# Side-chain changes in a minibinder against GlpE

The target is the thiosulfate sulfurtransferase GlpE.

Target sequence: MTDTTDTAAEPTFDAPLITAEEAAGRAAAGALVVDVRSDAGRARDGVIPGSIRGDRNNLDAQFLIDSPEKFAEITDWDQDIVIVCGTINGSGPVAEQLRAKGFTNVAHVDGGFPAWKESGAPTAEAPSR

Starting binder sequence: SLENMSDEEIIQYFSVFEKWLIRQIKKGSGRKARKFRRLYRKAYRRVNRELRKRGLKLLPPRR

This is the structural model for those sequences.
């Protein structure tokens, strides 16, 4: 009988899993929040103020230090980065891929964006322009 | 990143995160409250660093 396995037995990711409260505190203090949710999800549910939109299909271009298309916000291999998706199944693989590329300080959020919103941490409307 | 925001946006941004951080400090105890105080100080210094870079009036001192 293995149906009693809880969500704590989900496939684990090497990247640290942190609470929404911790993630929001780190964001306020300068951590880069990378939102990898779909455009539809962002439009429907809102966004995290100050976050950037990551594209899981384009991580090399967006994150490699030598990439001419790199996010301006990516400056150091050890900067504090927090990945957010709708669930850890979306954010975990992204966080692991960034760590495999050399980023040493990448975490993701337990319960994803829904937990962020439930915590009462700041949100904003997705940009309409 | 603060450098892409207007002067007004920076203040508004800090205000919403400040209110939320203060709530975490008040409802937490011991180690949790200390962690959020440390993050708050870091956030406060980060904003003042950007304001100073722009030649603007700094945030009032906090306790």
């Amino acid at each position: 009988m293995t149906d009693t396995t809880d969500t704590a037995a989900e496939p684990t990711f090497d990247a640290p899993l942190i609470t929404a409260e911790e993630a929001a505190g780190r964001a306020a203090a300068g951590a880069l929040v990378v939102d990898v949710r779909s455009d539809a999800g962002r439009a429907r549910d809102g966004v995290i103020p100050g976050s950037i939109r990551g594209d899981r299909n384009n991580l090399d271009a967006q994150f490699l230090i030598d990439s001419p298309e790199k996010f301006a916000e990516i400056t150091d291999w050890d900067q504090d980065i927090v990945i957010v998706c709708g669930t850890i199944n979306g954010s975990g693989p992204v966080a692991e891929q960034l760590r495999a590329k050399g980023f040493t300080n990448v975490a993701h959020v337990d319960g994803g964006f829904p937990a962020w919103k439930e915590s009462g941490a700041p949100t904003a409307e997705a940009p309409s322009r | 990143s603060l450098e892409n925001m207007s002067d007004e946006e920076i203040i508004q941004y800090f205000s919403v995160f400040e209110k939320w951080l203060i709530r975490q400090i008040k409802k937490g105890s011991g180690r949790k409250a200390r962690k959020f105080r440390r993050l708050y100080r870091k956030a406060y210094r980060r904003v003042n660093r950007e304001l100073r870079k722009r030649g603007l009036k700094l945030l009032p001192p906090r306790r």

All structures here were predicted, and every statement about binding rests on computed assessment of their interfaces rather than on measurement.

## Trial 1: F17Q+A43E+R46K

With F17Q+A43E+R46K, computed binding fell far below that of the template, the best design so far and at this point the starting binder. F17, in the binder's first helix, had rested against target A27, A28, W116 and P122. In the second helix, A43 had touched target A28, and R46 had hydrogen-bonded to that residue's backbone. The variant could not be placed reliably on the target. Polar groups probably suited this nonpolar patch poorly, though the trial could not separate the changes.

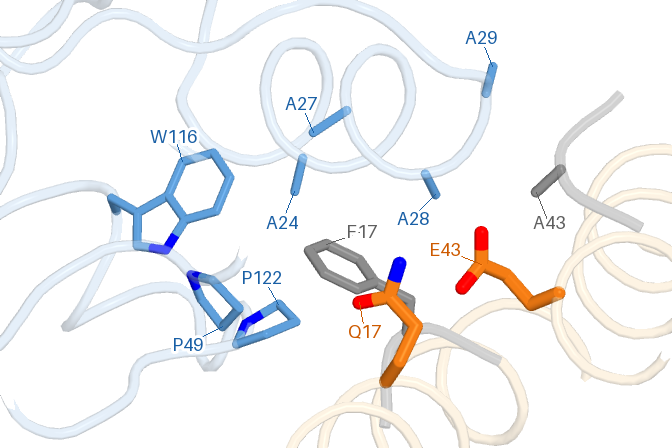
F17Q and A43E near target A27, A28, W116 and P122, with old side chains in gray, new ones in orange and target residues in blue. The close-ups each come from a single predicted structure, whose polar contacts are dashed; some don't hold up in repeat predictions, and the text doesn't count them.

## Trial 2: S1A+K35L+A43L

S1A+K35L+A43L left the modelled interaction about as strong as before, and the template was retained. At the binder's N-terminus, alanine touched target E73 as serine had. In the second helix, L35 gave up the salt bridge to target E22, and L43 only grazed target A28. A new salt bridge between binder K32 and target E21 may have offered some compensation.

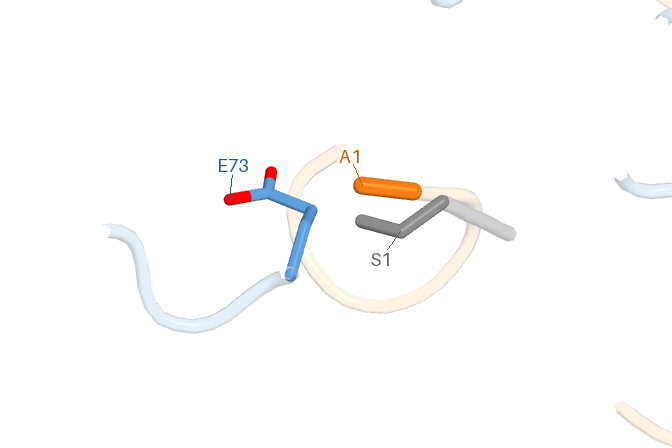
S1A beside target E73.

## Trial 3: A43E

On its own, A43E was predicted to bind far more weakly and was discarded. Alanine had lain against target A28, whereas the glutamate variant yielded no trustworthy complex. A carboxylate pressed against a methyl group would lose water without gaining a charged partner, a likely reason for the decline. This change alone could have accounted for trial 1.

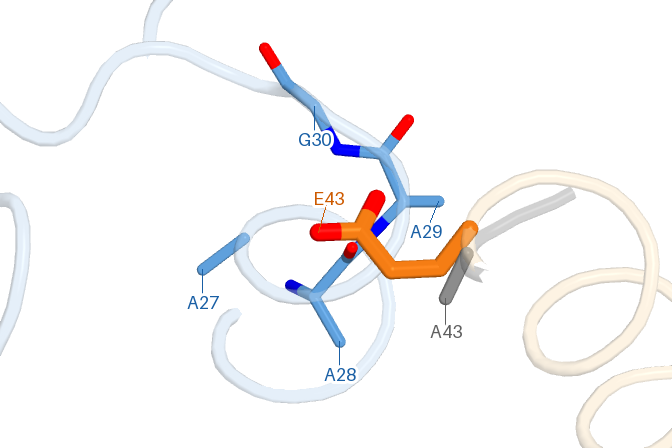
A43E, overlaid on the template's pose, near target A28 and A29.

## Trial 4: Y13N+F17M+A43V

Computed binding went down sharply with Y13N+F17M+A43V, so none was kept. In the first helix, N13 still reached target P49 but not G50, and M17 held target A28 and P122 but not A27 or W116. V43 remained against target A28. Removing both aromatic rings plausibly thinned the packing, although no single change could be blamed.

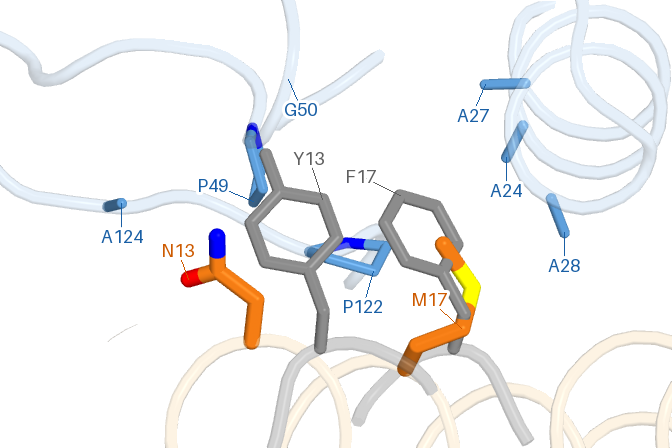
F17M and Y13N near target A28, P49, G50 and P122.

## Trial 5: F17M+L21D+R46S

F17M+L21D+R46S was level with the template by the score and did not replace it. The binder settled into a different position, with M17 against target G25 instead of the patch around W116. D21 lost leucine's faint contact with the target, and S46 hydrogen-bonded to the backbone of target A29 rather than A28. New contacts from binder S1, L2 and M5 may have offset the losses. Methionine at 17 was thus tolerable, at least in this altered arrangement.

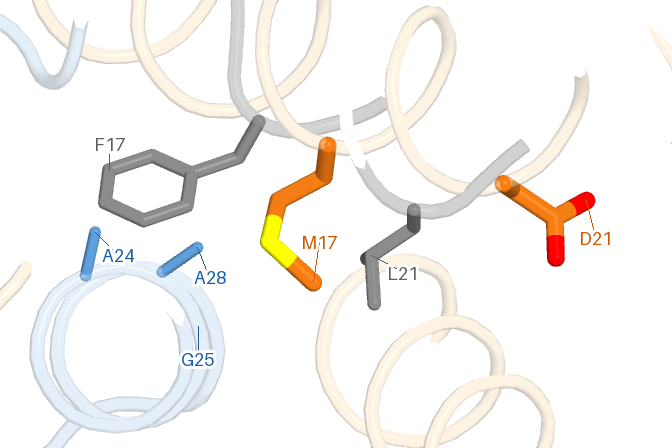
F17M and L21D near target A24, G25 and A28, with the old binder overlaid on the new pose.

## Trial 6: Y13Q+K42F+A43F

The modelled interaction weakened with Y13Q+K42F+A43F, and the template stood. Q13 kept contact with target P49 and hydrogen-bonded to the backbone of G50. On the second helix, F43 met target A28, but F42 only brushed target A29, where lysine had packed. Binder N4 also lost its hydrogen bond to target E73. The added rings apparently found little new surface to cover.

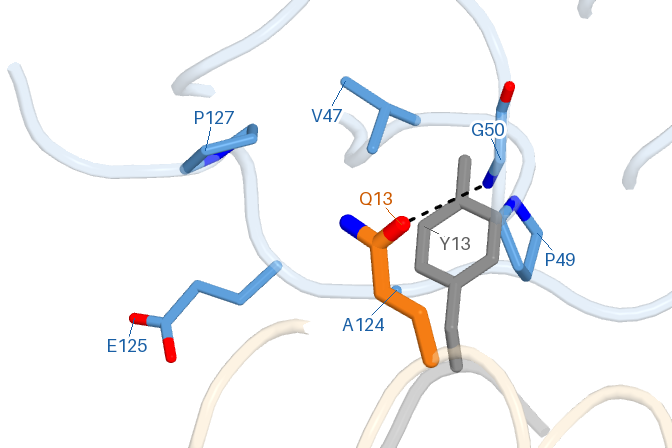
Y13Q near target P49 and G50, with the old binder overlaid on the new pose.

## Trial 7: L39F

L39F raised computed binding and became the new template. Leucine, on the second helix, had contacted only target G25, while phenylalanine spread across E22, G25 and R26. Glycine leaves an open spot on a helix surface, and a flat ring probably covered it and the flanking side chains more fully. Binder W20 also gained contact with target G120 and a hydrogen bond to the S119 backbone, although binder R46 lost its bond to target A28.

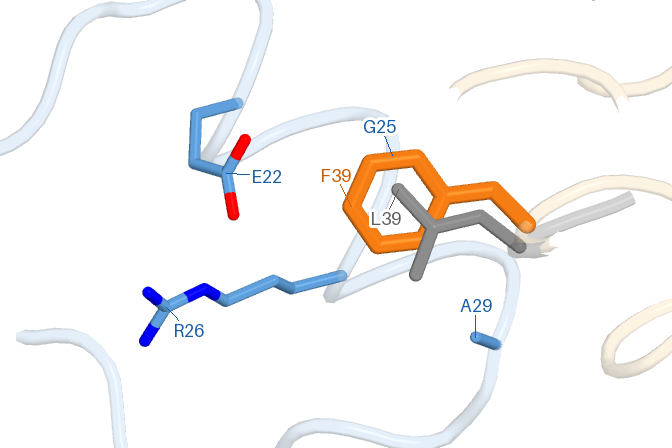
L39F beside target E22, G25 and R26.

## Trial 8: N4R+V16W+F39D

N4R+V16W+F39D was far inferior by the score and was dropped. R4, in the N-terminal loop, replaced a hydrogen bond to target E73 with a salt bridge. W16 extended beyond target P122 to A24, G120 and A121. However, the binder moved, D39 touched only target A29, and binder F17 left target A27 and W116. The new contacts evidently did not make up for the lost aromatic packing, and aspartate may also have been repelled by target E22.

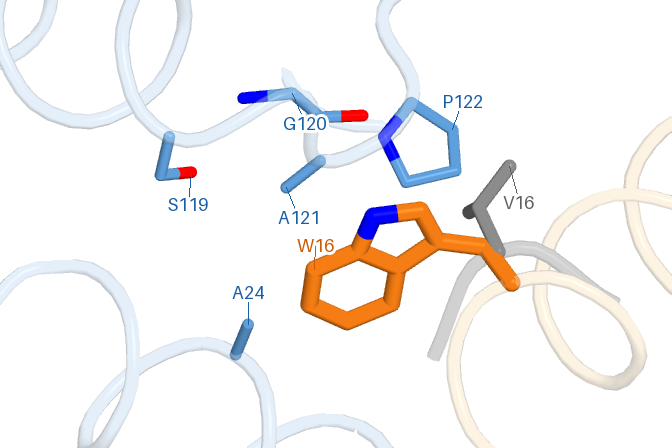
V16W near target A24, G120, A121 and P122, with the old binder overlaid on the new pose.

## Trial 9: S1D+L21F+A43I

The S1D+L21F+A43I variant was predicted to bind more weakly, leaving the template in place. D1 brought a negative charge close to target E73. F21, on the first helix, and I43, on the second, both lay against target A28, while binder F17 lost A27 and A28. Charge repulsion and crowding around that target alanine were both plausible causes.

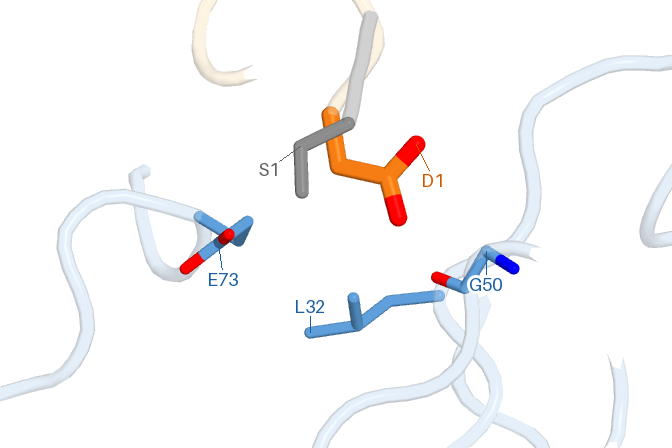
S1D near target L32, G50 and E73.

## Trial 10: F17Y

F17Y made no appreciable difference to computed binding and was not adopted. Tyrosine preserved the ring's contacts with target A27, A28, W116 and P122 and added a hydrogen bond to the backbone of P49. Meanwhile binder W20 lost its bond to target S119. The site seemed to accept a hydroxyl group when the ring remained, without rewarding it.

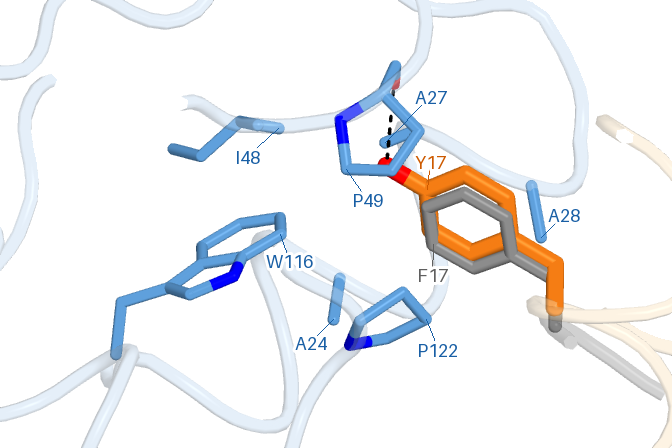
F17Y among target A27, A28, P49, W116 and P122.

## Trial 11: S1Y+V16L+K42V

S1Y+V16L+K42V made the modelled interaction much weaker and was set aside. Y1 added target L32 to the existing contact with E73. L16 stayed against target P122 and V42 against target A29, while binder R46 regained its hydrogen bond to target A28. These contacts did not explain so large a decline.

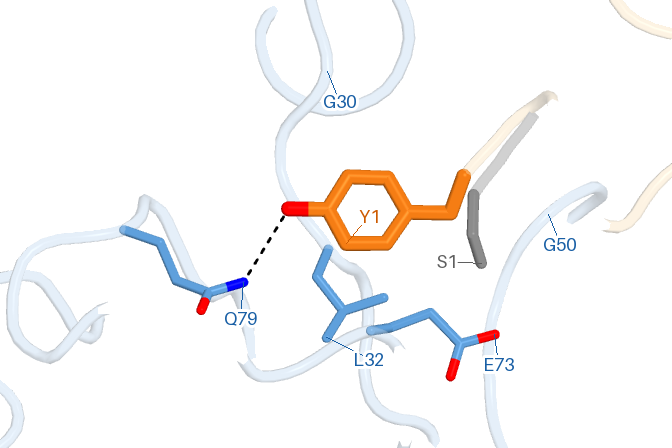
S1Y near target L32 and E73.

## Trial 12: Q24A+F39I+R46Y

Computed binding went down with Q24A+F39I+R46Y, and the changes were not kept. Alanine at binder position 24 lost glutamine's marginal contact with target E21, while Y46 added target A29 to G30. I39 touched only target G25, as the original leucine had, and binder W20 lost the contacts gained in trial 7. This reversal supported a role for the ring at 39, though the other changes may have contributed.

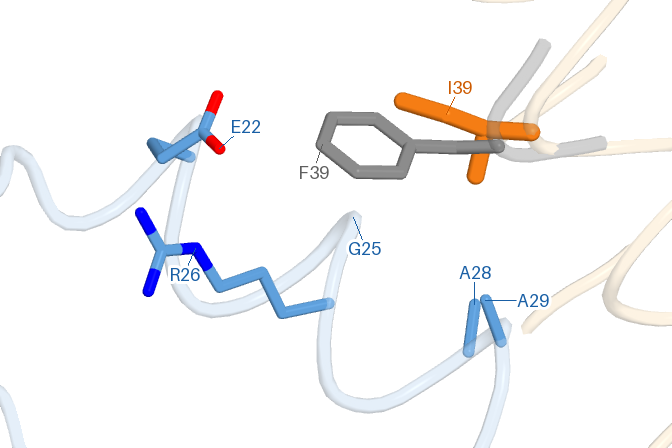
F39I beside target E22, G25 and R26.

## Trial 13: K35M

With K35M, predicted binding was essentially unchanged, and the template kept its lysine. The salt bridge to target E22 disappeared, and methionine found no lasting partner. In agreement with trial 2, the ion pair appeared dispensable, perhaps because water competed well for both charges.

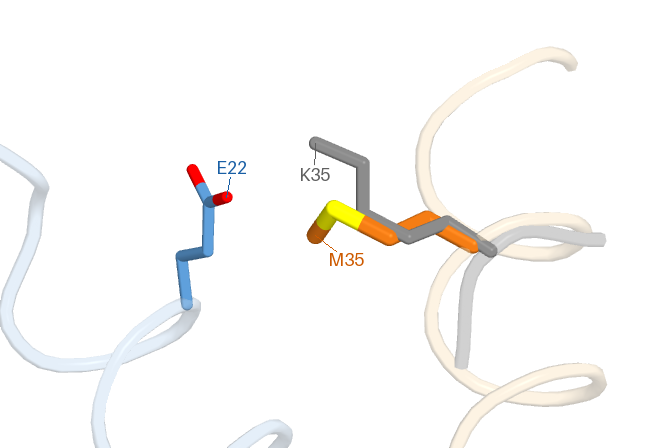
K35M beside target E22.

## Trial 14: V16Q

V16Q was neither superior nor inferior by the score, so the template stayed. Glutamine lay against target P122 as valine had, and binder S1 gained a backbone hydrogen bond to target G50. This first-helix position could evidently hold a polar side chain, whose methylene groups may have supplied the contact with proline.

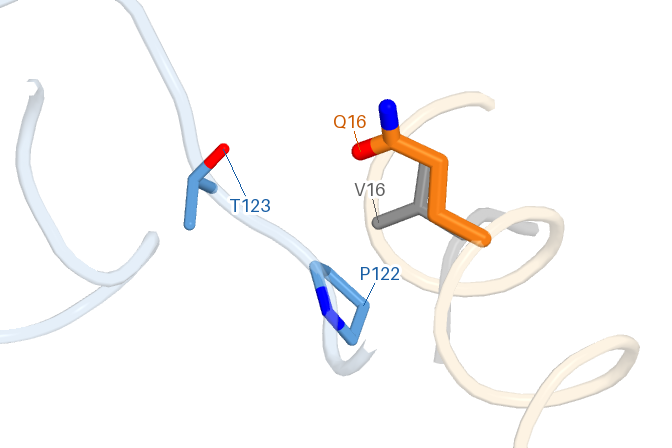
V16Q near target P122 and T123.

## Trial 15: F17E+F39L+A43V

F17E+F39L+A43V was predicted to bind much more weakly and was abandoned. No dependable placement emerged for the variant, which lacked both the ring against target W116 and P122 and the ring over target G25. Leucine at 39 and valine at 43 had each appeared in well-defined complexes, so a charge on the nonpolar site of binder F17 was the leading suspect, though it was not tested alone.

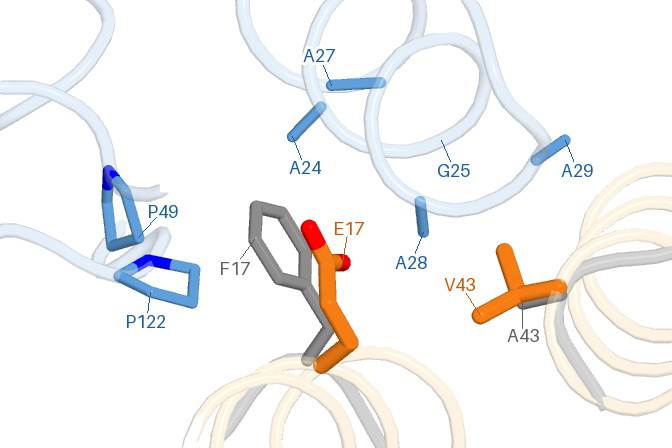
F17E and A43V, overlaid on the template's pose, near target A27, A28 and P122.

## Trial 16: F17I+L21V+R23V

The modelled interaction became weaker with F17I+L21V+R23V, and the template remained. I17 retained target A28 and P122 but fell short of A27 and W116. Further along the first helix, V21 and V23 lost contacts that had been marginal, and binder W20 parted from target P122. Isoleucine probably supplied the hydrophobicity of phenylalanine without its reach.

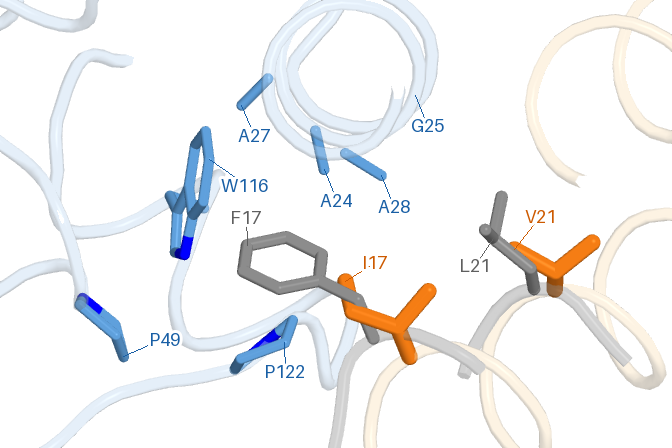
F17I and L21V near target A27, A28, W116 and P122.

## Trial 17: V16L+F17I+F36I

Computed binding dropped steeply with V16L+F17I+F36I, which was also discarded. L16 kept contact with target P122, now the only partner of I17. On the second helix, I36 scarcely reached target E21, against which phenylalanine had rested. The loss of both rings offered one explanation, but V16L had also featured in the large decline of trial 11 and could have shared responsibility.

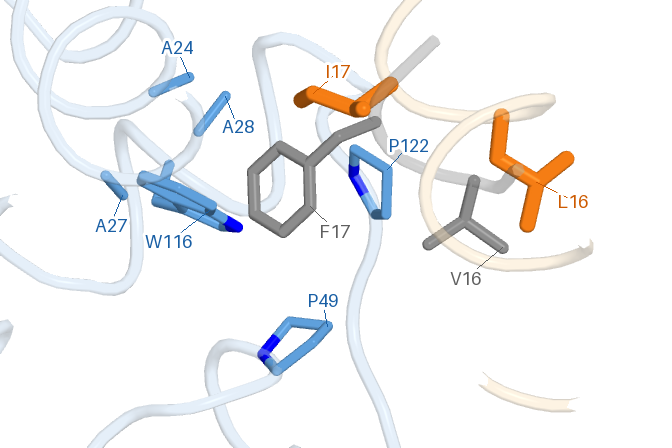
F17I and V16L near target A28, W116 and P122.

## Trial 18: V16Q+W20F+A43L

V16Q+W20F+A43L was predicted to bind more tightly and became the template. Q16 kept target P122 and added a hydrogen bond to the backbone of T123. F20 gave up tryptophan's hydrogen bond to target S119 but packed against that residue and retained E21, A24, G120, A121 and P122. L43 sat against target A28. Binder R23 and R46 gained hydrogen bonds to the backbones of target S119 and A28, respectively, and binder F39 reached target A29.

The smaller ring may have let both helices seat more closely. V16Q had been neutral alone and A43L had belonged to a neutral set, but W20F was never isolated, so the credit went to the combination.

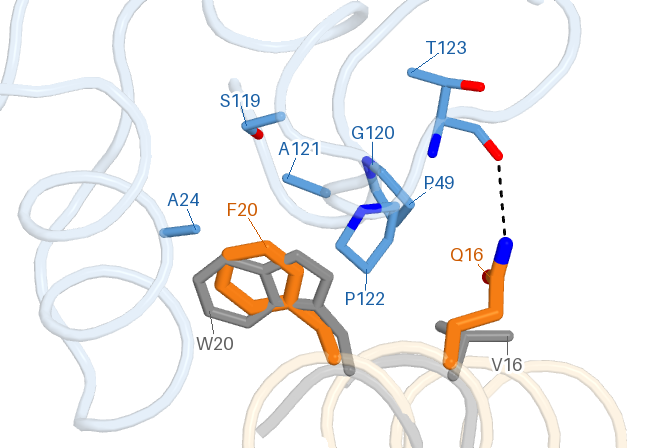
W20F and V16Q near target A24, S119, G120, P122 and T123.

## Trial 19: K42E

K42E left computed binding about where it was and was not carried forward. Glutamate touched target A29 as lysine had, while binder R23 lost its hydrogen bond to target S119. In contrast to neighbouring position 43, this site accepted a negative charge, presumably because the tip of the side chain could stay in water.

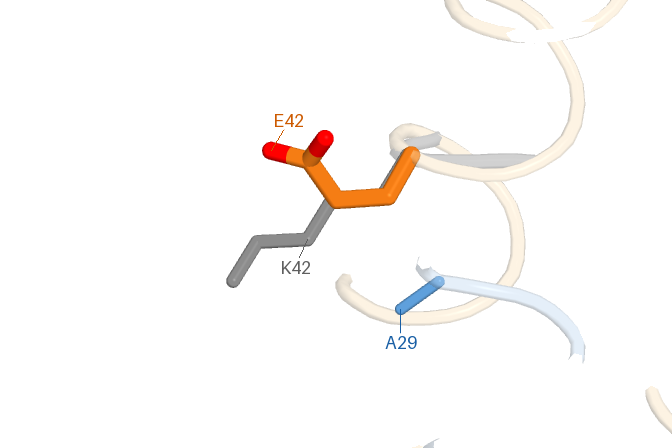
K42E beside target A29.

## The best design and the target's preferences

The best design came from trial 18 and carried V16Q+W20F+L39F+A43L. Its modelled interaction was far stronger than that of the starting binder, and its interface was predicted with confidence.

Final binder sequence: SLENMSDEEIIQYFSQFEKFLIRQIKKGSGRKARKFRRFYRKLYRRVNRELRKRGLKLLPPRR

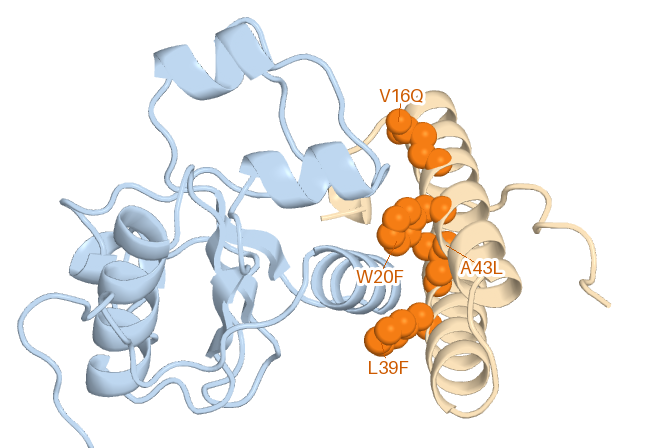
The final complex, with the target in pale blue, the binder in pale orange and side chains that differ from the start as orange spheres.

The predictions favored aromatic rings laid over the target's alanine-, glycine- and proline-rich surface. Binder position 17 suited phenylalanine or tyrosine, spanning target A27, A28, W116 and P122. Position 39 suited phenylalanine over target G25, the only change that raised computed binding by itself. Phenylalanine at 20 covered target A24 and the S119–P122 stretch. Binder Y13 and F36, against target P49 and E21, also seemed worth retaining, although neither was changed alone.

Around these rings, the best model had leucine at binder position 43 against target A28, with Q16, R23 and R46 hydrogen-bonding to the target's backbone. Extra hydrogen bonds did not guarantee a gain, and the positive charges at binder positions 35 and 42 were dispensable.

The predictions argued most clearly against glutamate at binder position 43. On the less direct evidence of combined changes, they also disfavored glutamate or isoleucine at 17, aspartate or isoleucine at 39, leucine or tryptophan at 16, and a negative charge next to target E73.